A nanobody against Mediator subunit 31

The starting design was a nanobody that lay across a mostly helical face of its target, Mediator of RNA polymerase II transcription subunit 31, using all three CDR loops and part of its framework. Everything said here about structures and binding came from computed predictions, and none of it was measured.

The target sequence: MMAGKVLPETEEQNKIRFQVELEFVQCLANPNYIHFLAQRGYLKEQTFVNYLRYLQYWREPEYARYLKYPMCLHFLELLQHEHFRRECVSAQVSNH

The starting nanobody: QVQLQESGGGLVQAGGSLRLSCAKSGRTFNTILMGWFRQAPGKEREFVAAIMPGGNGTNYADSVKGRFTILRDKGMNTAYLQMNSLEPEDTAVYYCAALVLSGGYSRGLLFWGQGTQVTVSS

The two are predicted to dock like this:
């Protein structure tokens, strides 16, 4: 049922996913939220780091045009780097 | 495996308030977002509000800012939507959604509920 197979998403499911991920990726434009994620250990969780890598599809023009807060892409790129993720534990994220 | 159930919908007069609840069953960790969407008859589904784990990660549609508040429990097992100053244009079916990360799937798994009707009469 679950662990070995995932059924392809329907068109309606993909629309919901698009809407949900649009809202999530834009929260990365908030440095205070990124600092909070770091403080709670999310940036050390490999599943979360993998998800951040997956979200880079928002950089493609057909997706990026929907972003109200394009600064989220800047932080998304920085979050791909382990040294930046380590530095996010401090309150200095807003200085970048 | 993960199931979402909305509650708290109903009929209310304009200017009134309602609180929606969305209970998520199943695994509680690795939920990175819970949110609310709505769909009026003949209209496209639209985003209402989202909340992310452990913090100040909230986002609202412009049409509801200042009137609606999304809240959550600490474990991200329940999300709430406090709706104040309701207007007839808020009439819709409200759907809860959750995005849950799994170690086997980088996309994460998306779940949604069956919806709860909110009707605002003048």
């Amino acid at each position: 049922m679950m662990a070995g197979k995932v059924l392809p998403e329907t068109e309606e499911q993909n629309k919901i996913r698009f809407q949900v991920e649009l809202e999530f990726v834009q929260c990365l434009a908030n440095p205070n939220y990124i600092h909070f994620l770091a403080q709670r250990g999310y940036l050390k969780e490999q599943t979360f780091v993998n998800y951040l890598r997956y979200l880079q599809y928002w950089r493609e023009p057909e997706y990026a045009r929907y972003l109200k807060y394009p600064m989220c892409l800047h932080f998304l790129e920085l979050l791909q780097h382990e040294h930046f993720r380590r530095e996010c534990v401090s309150a200095q994220v807003s200085n970048h | 495996q993960v199931q979402l159930q909305e509650s708290g919908g109903g009929l209310v007069q304009a200017g009134g308030s309602l609180r929606l609840s969305c209970a998520k069953s199943g695994r509680t960790f690795n939920t990175i977002l819970m949110g609310w969407f709505r769909q009026a008859p003949g209209k496209e589904r639209e985003f209402v509000a989202a909340i992310m784990p452990g913090g100040n990660g909230t986002n609202y549609a412009d049409s509801v800012k200042g009137r609606f508040t999304i809240l959550r429990d600490k474990g991200m097992n329940t999300a709430y939507l406090q709706m104040n100053s309701l207007e007839p244009e808020d009439t819709a079916v409200y759907y809860c959604a959750a995005l849950v990360l799994s170690g086997g799937y980088s996309r994460g798994l998306l779940f949604w509920g069956q919806g709860t009707q909110v009707t605002v009469s003048s």

Residues are numbered sequentially along each chain, without an antibody scheme. The nanobody's Ile32, Leu99 and Leu101 gathered around the target's Tyr51, with Ile32 and Leu101 also reaching Phe48. Binder Met52 rested on target Phe24, Cys27 and Tyr33. Framework side chains covered the target's Ile16 and Val20, while the CDR3 backbone hydrogen-bonded to its Arg17.

The first mutant combined Leu33→Ile and Leu109→Ser, and predicted binding was about the same. Ile33 kept the contact with target Val20 and added Phe24, but the binder's Met52 let go of target Tyr33, and its Leu99 of Val20. Position 109 only grazed the target with either side chain. The starting design stayed in place.

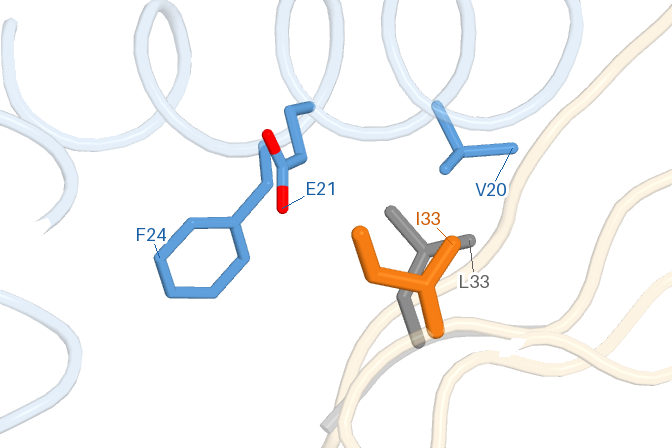
Leu33→Ile beside target Val20, Glu21 and Phe24, with the old side chain gray, the new one orange and target residues blue. The close-ups each come from a single predicted structure, whose polar contacts are dashed; the text counts only contacts that most of the models share.

Leu33→Tyr with Tyr105→His also left computed binding essentially unchanged. The new tyrosine packed against target Val20 and gave a hydrogen bond to Glu23, while His105 had no lasting contact. Some framework packing on the target's Ile16, Gln19 and Val20 was lost, which may have offset the new bond. Neither swap was kept.

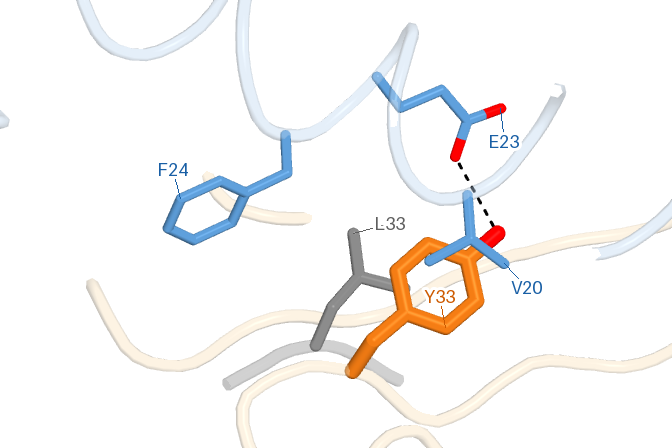
Leu33→Tyr with target Val20, Glu23 and Phe24.

With Ser106→Glu and Gly108→Lys, predicted binding was far weaker, and the pair was dropped. The complex could not be placed with confidence, so there were no new contacts to interpret. Gly108 had offered its backbone to target Arg17, and a long, positive side chain there was a plausible source of trouble, though the glutamate may have contributed.

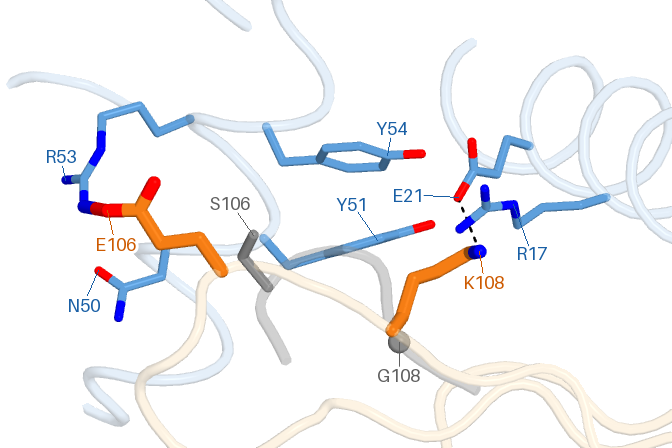
Gly108→Lys and Ser106→Glu near target Arg17, Glu21, Tyr51 and Tyr54.

Asn59→Tyr and Leu101→Phe together ranked much lower than the start. Tyr59 gave up the hydrogen bond to target Glu23 and leaned on Cys27. Phe101 reached the target's Tyr42 and Thr47 but left Tyr51, which also lost its contact with binder Leu99. The larger ring may have disturbed a cluster that leucine fitted well.

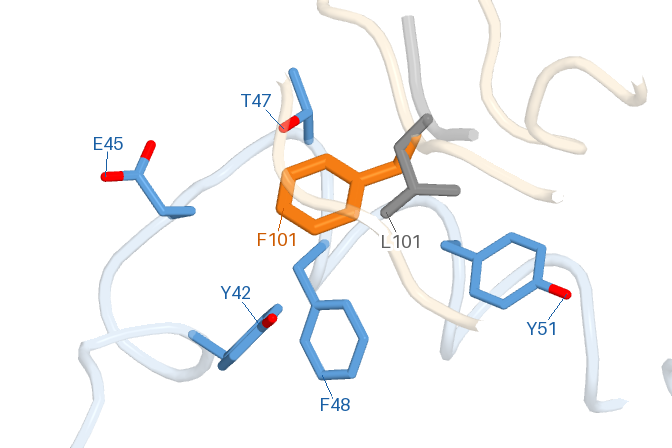
Leu101→Phe among target Tyr42, Thr47, Phe48 and Tyr51.

Next came Gly55→Glu and Ser106→Gly, which made no appreciable difference to the modelled interaction. Position 55 had no stable contact before or after, and position 106 merely brushed the target near Tyr54. Neither seemed to carry much of the interface in this design, and the starting sequence was retained.

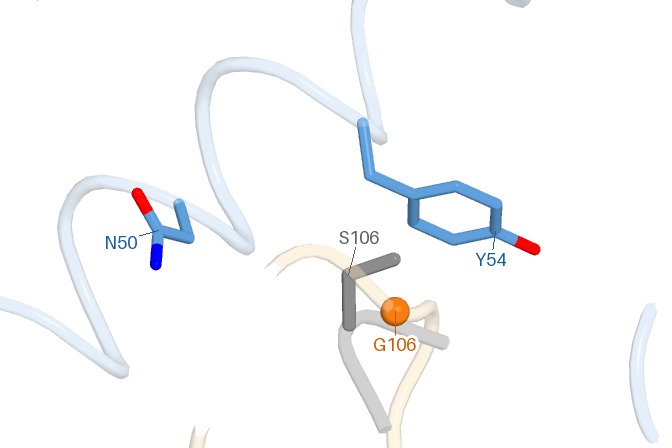
Ser106→Gly near target Asn50 and Tyr54.

The mutant with Gly54→Ala and Gly108→Ser was expected to hurt binding badly. Both new side chains found partners: Ala54 touched target Phe36 and Tyr42, and Ser108 hydrogen-bonded to Arg17 and Glu21 while packing on Tyr51. Yet binder Leu99 came off Tyr51, and Arg107 lost its backbone bond to Arg17. Glycine permits close approaches and unusual backbone angles, so even small additions may have strained these loops.

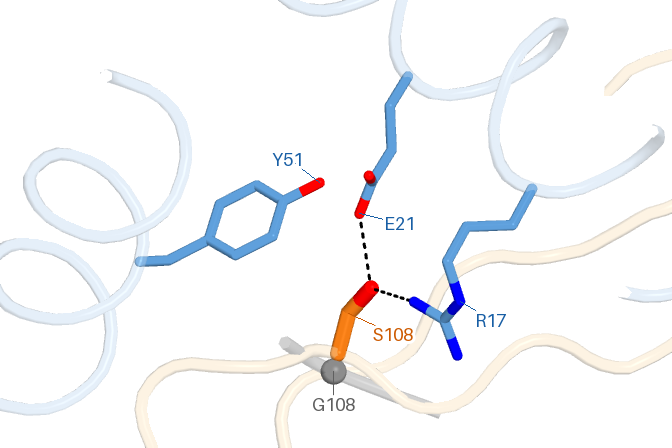
Gly108→Ser with target Arg17, Glu21 and Tyr51.

Pro53→Ile with Leu99→Tyr ranked about level with the start. Ile53 still lay against target Tyr42 and gained a backbone hydrogen bond to Tyr33. Tyr99 kept the leucine's packing and hydrogen-bonded to target Glu21 and Tyr51. On the other side of the balance, binder Ile32 left Tyr51 and Arg107 again lost its backbone bond. The pair was not adopted.

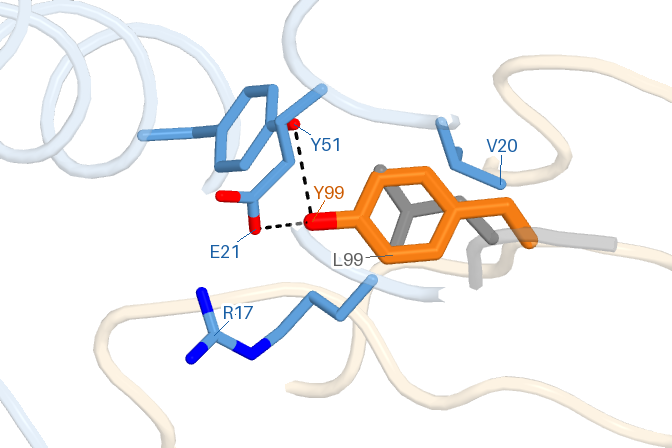
Leu99→Tyr among target Arg17, Val20, Glu21 and Tyr51.

When Pro53→Ala was paired with Gly57→Leu, computed binding went up. Ala53 made a backbone hydrogen bond to target Tyr33, and Leu57 settled against Cys27 and Tyr33, where glycine had hardly made contact. Binder Met52 also reached Glu23. Since isoleucine at 53 had made a backbone bond too without a net gain, the leucine's nonpolar packing was an appealing explanation, although it was never tested alone. This became the best design so far.

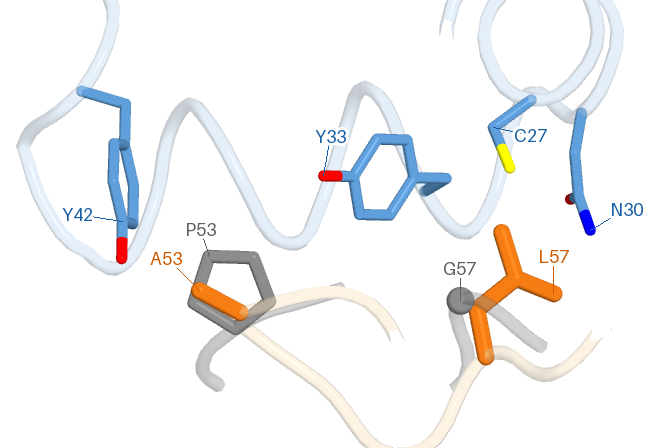
Pro53→Ala and Gly57→Leu beside target Cys27, Asn30, Tyr33 and Tyr42.

On that background, Asn30→Asp and Met52→Leu weakened the modelled interaction. Position 30 stayed out of steady contact. Leu52 held on to target Phe24, Cys27 and Tyr33 but no longer reached Glu23, suggesting that the longer, more flexible methionine suited this surface better. An effect of the added charge could not be excluded.

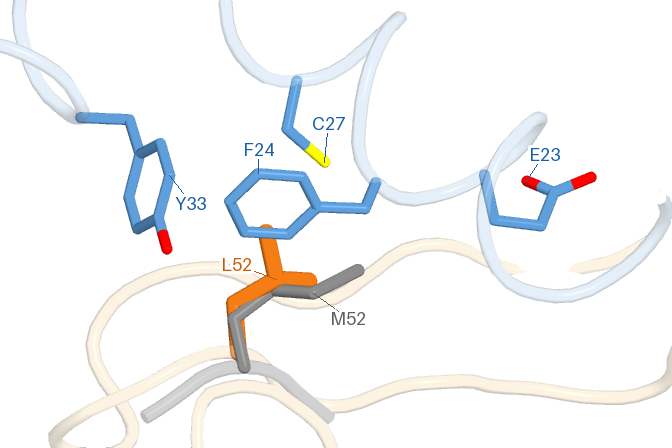
Met52→Leu against target Glu23, Phe24, Cys27 and Tyr33.

Ile32→Thr together with Gly54→Asn sent computed binding sharply down. Thr32 still touched target Phe24 but lost Phe48, as might be expected of a smaller, more polar residue among aromatic rings. Asn54 pressed on target Phe36, where glycine had only skimmed the surface. Either swap could have been responsible.

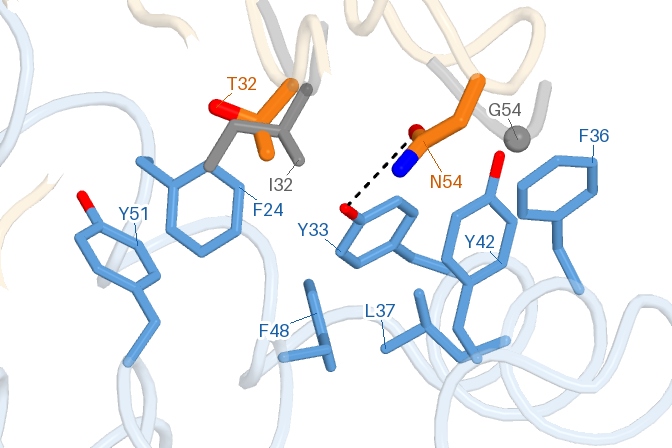
Ile32→Thr and Gly54→Asn near target Phe24, Phe36, Tyr42 and Phe48.

For Leu99→Phe with Tyr105→Arg, predicted binding was much weaker than for the best design so far. Phe99 packed on target Val20 and Tyr51 just as leucine had, and Arg105 scarcely met the target. Binder Arg107 lost its backbone bond to Arg17, but that had also happened with Tyr99 at no net cost. Phenylalanine lacks the hydroxyl that might have compensated, yet the contacts did not fully explain so large a fall.

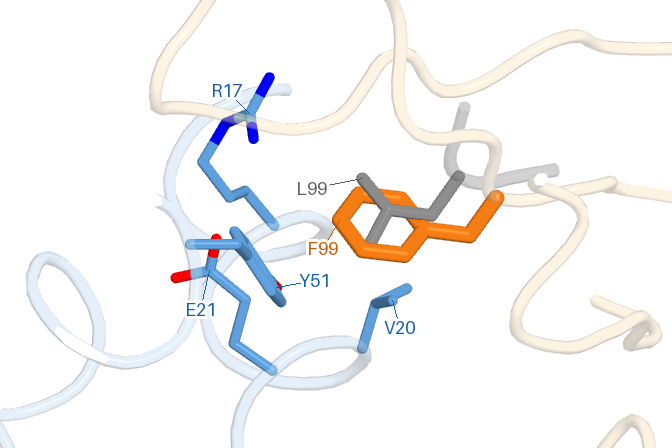
Leu99→Phe among target Arg17, Val20, Glu21 and Tyr51.

Ser102→Thr and Arg107→Gly were expected to help, and both were carried forward. Position 102 only brushed target Thr47 either way. Arg107 had formed a salt bridge with target Glu9 and packed on Tyr54, but it had also put a positive charge beside Arg17. Gly107 kept just the backbone bond to Arg17, while binder Tyr105 now packed on target Leu7 and Ser106 bonded to the backbone of Lys5. Relief of repulsion and a more pliable loop may have outweighed the lost salt bridge.

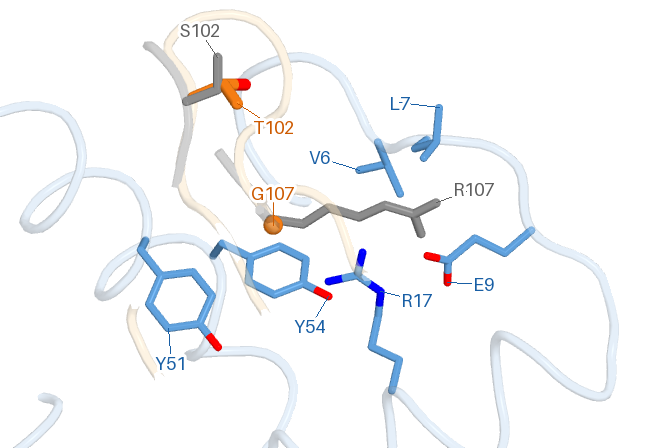
Arg107→Gly and Ser102→Thr, with target Leu7, Glu9, Arg17, Tyr51 and Tyr54.

Against this new best design, Gly54→Glu with Ser106→Gly ranked lower. Glu54 made a salt bridge to target Arg40 and a hydrogen bond to Tyr42, but binder Ala53 lost its bond to Tyr33 and Ile32 slipped off Phe48. Gly106 also gave up the recently gained bonding to target Lys5, so its earlier harmlessness did not clear it here.

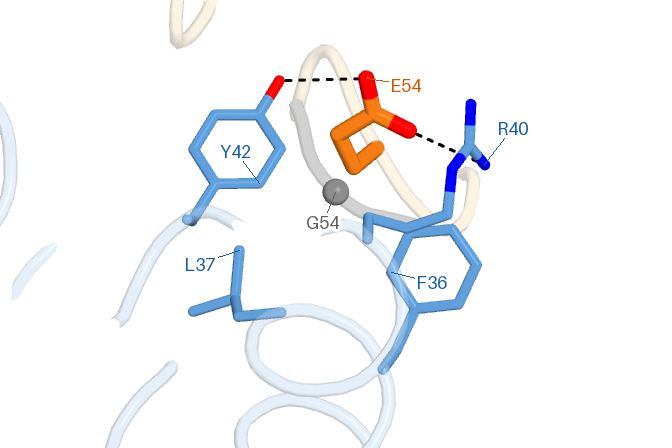
Gly54→Glu with target Phe36, Leu37, Arg40 and Tyr42.

The modelled interaction also got weaker with Ile32→His and Gly54→Met. His32 touched target Phe24 and Tyr51 but not Phe48. Met54 reached in among the target's Leu37, Tyr42 and Phe48, and its backbone took over the bond to Tyr33 from Ala53. Further away, the binder's CDR3 loosened from target Lys5. The extra packing apparently did not pay for the rearrangement.

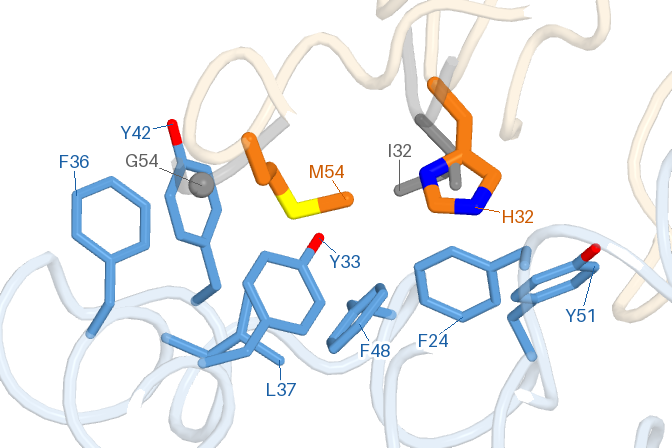
Gly54→Met and Ile32→His among target Phe24, Tyr33, Leu37, Tyr42, Phe48 and Tyr51.

Asn59→Glu with Leu101→Val brought a steep drop in computed binding. Glu59 replaced a hydrogen bond to target Glu23 with a like charge next to it. The shorter Val101 touched target Thr47 and Tyr51 but fell short of Phe48. Both swaps looked chemically unfavorable, and their costs could not be separated.

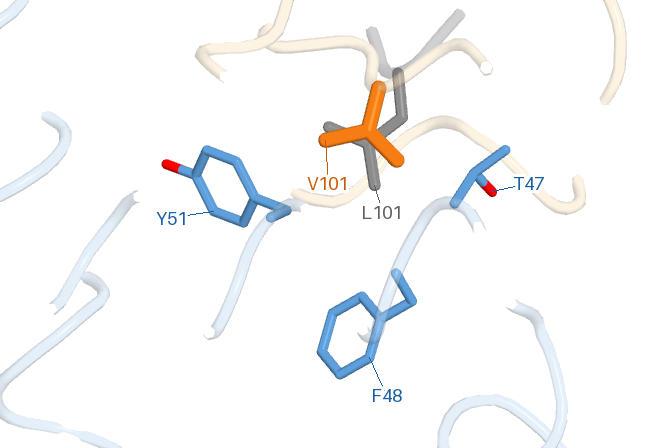
Leu101→Val beside target Thr47, Phe48 and Tyr51.

A mutant carrying Gly103→Arg and Gly108→Arg ranked far lower. Arg103 lay on target Thr47. Arg108 packed on the target's Tyr51 and Tyr54 but brought its charge close to Arg17, and the backbone bonds from binder positions 107 and 108 to that residue disappeared. Because neutral serine at 108 had also been part of a large loss, limited room or backbone geometry seemed a likelier common cause than charge alone.

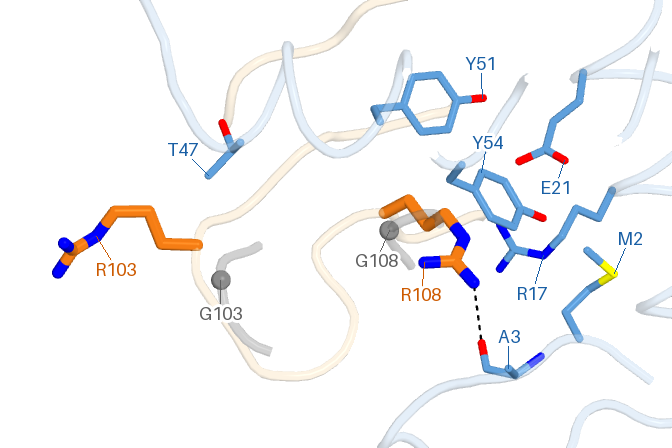
Gly108→Arg and Gly103→Arg near target Arg17, Glu21, Thr47, Tyr51 and Tyr54.

With Asn30→Ile and Asn59→Ser, predicted binding was stronger. Asparagine at 30 had only grazed target Thr47, whereas isoleucine packed against Tyr42, Glu45 and Phe48, extending the nonpolar cover of the aromatic patch. Ser59 preserved the hydrogen bond to target Glu23. Binder Ser106 lost its backbone bond to Lys5, so that bond seemed dispensable. The isoleucine offered the more visible explanation, and the pair joined the best design so far.

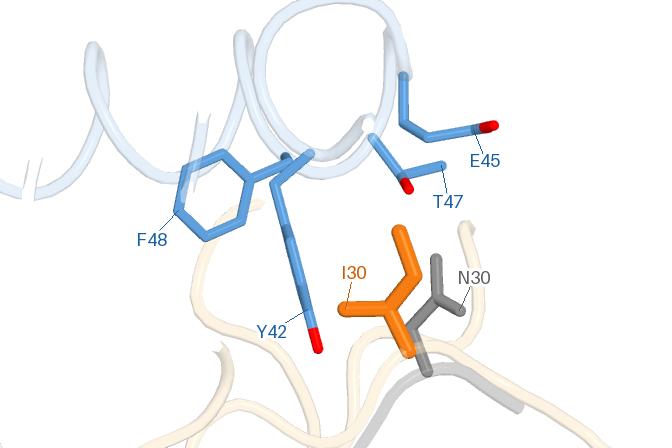
Asn30→Ile against target Tyr42, Glu45, Thr47 and Phe48.

Gly54→Lys with Leu101→Gln was expected to hurt severely and was discarded. No reliable binding arrangement emerged, leaving the cause uncertain. Lysine would have brought bulk and positive charge near target Arg40, while glutamine would have put a polar group where leucine had covered Phe48 and Tyr51.

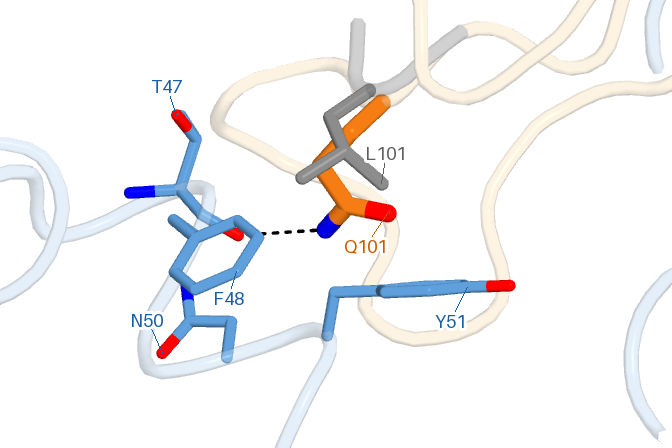
Leu101→Gln near target Thr47, Phe48, Asn50 and Tyr51.

The best design overall therefore carried Asn30→Ile, Pro53→Ala, Gly57→Leu, Asn59→Ser, Ser102→Thr and Arg107→Gly. It ranked far higher than the start, and its interface was predicted with confidence.

The final sequence: QVQLQESGGGLVQAGGSLRLSCAKSGRTFITILMGWFRQAPGKEREFVAAIMAGGNLTSYADSVKGRFTILRDKGMNTAYLQMNSLEPEDTAVYYCAALVLTGGYSGGLLFWGQGTQVTVSS

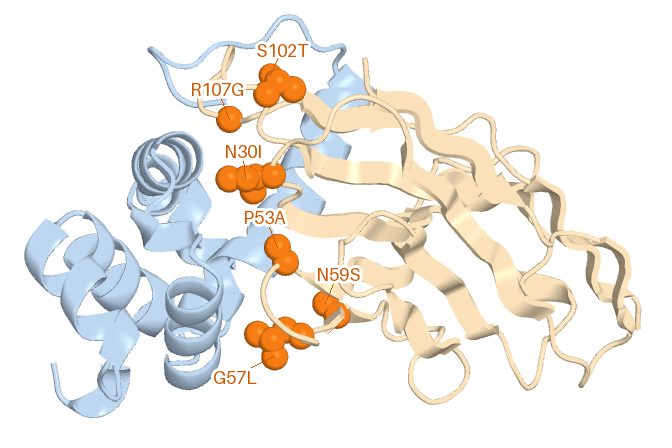
The whole final complex, with the target pale blue, the binder pale orange and side chains that differ from the start as orange spheres.

Because swaps always came in pairs, the lessons for single positions remained inferences. The predictions favored aliphatic side chains on the target's aromatic patch of Phe24, Tyr42, Phe48 and Tyr51, supplied by binder Ile30, Ile32, Leu99 and Leu101. They favored Met52 and Leu57 over target Cys27 and Tyr33, a backbone bond from Ala53 to Tyr33, and a small, neutral hydrogen-bonding residue at 59 facing Glu23. Glycines at 107 and 108 let the binder's backbone meet target Arg17. Throughout, the framework was left unaltered, and in the final design it covered target Ile16 and Val20, with binder Arg45 paired to Glu12.

The predictions argued against any of the tested side chains at binder positions 54 and 108, even those that made attractive contacts. They also disfavored polar replacements for Ile32, larger, smaller or polar replacements for Leu101, and like charges beside target Arg17 or Glu23. The designs that ranked highest added nonpolar contact at the edges of the interface while keeping its central packing and backbone bonds intact.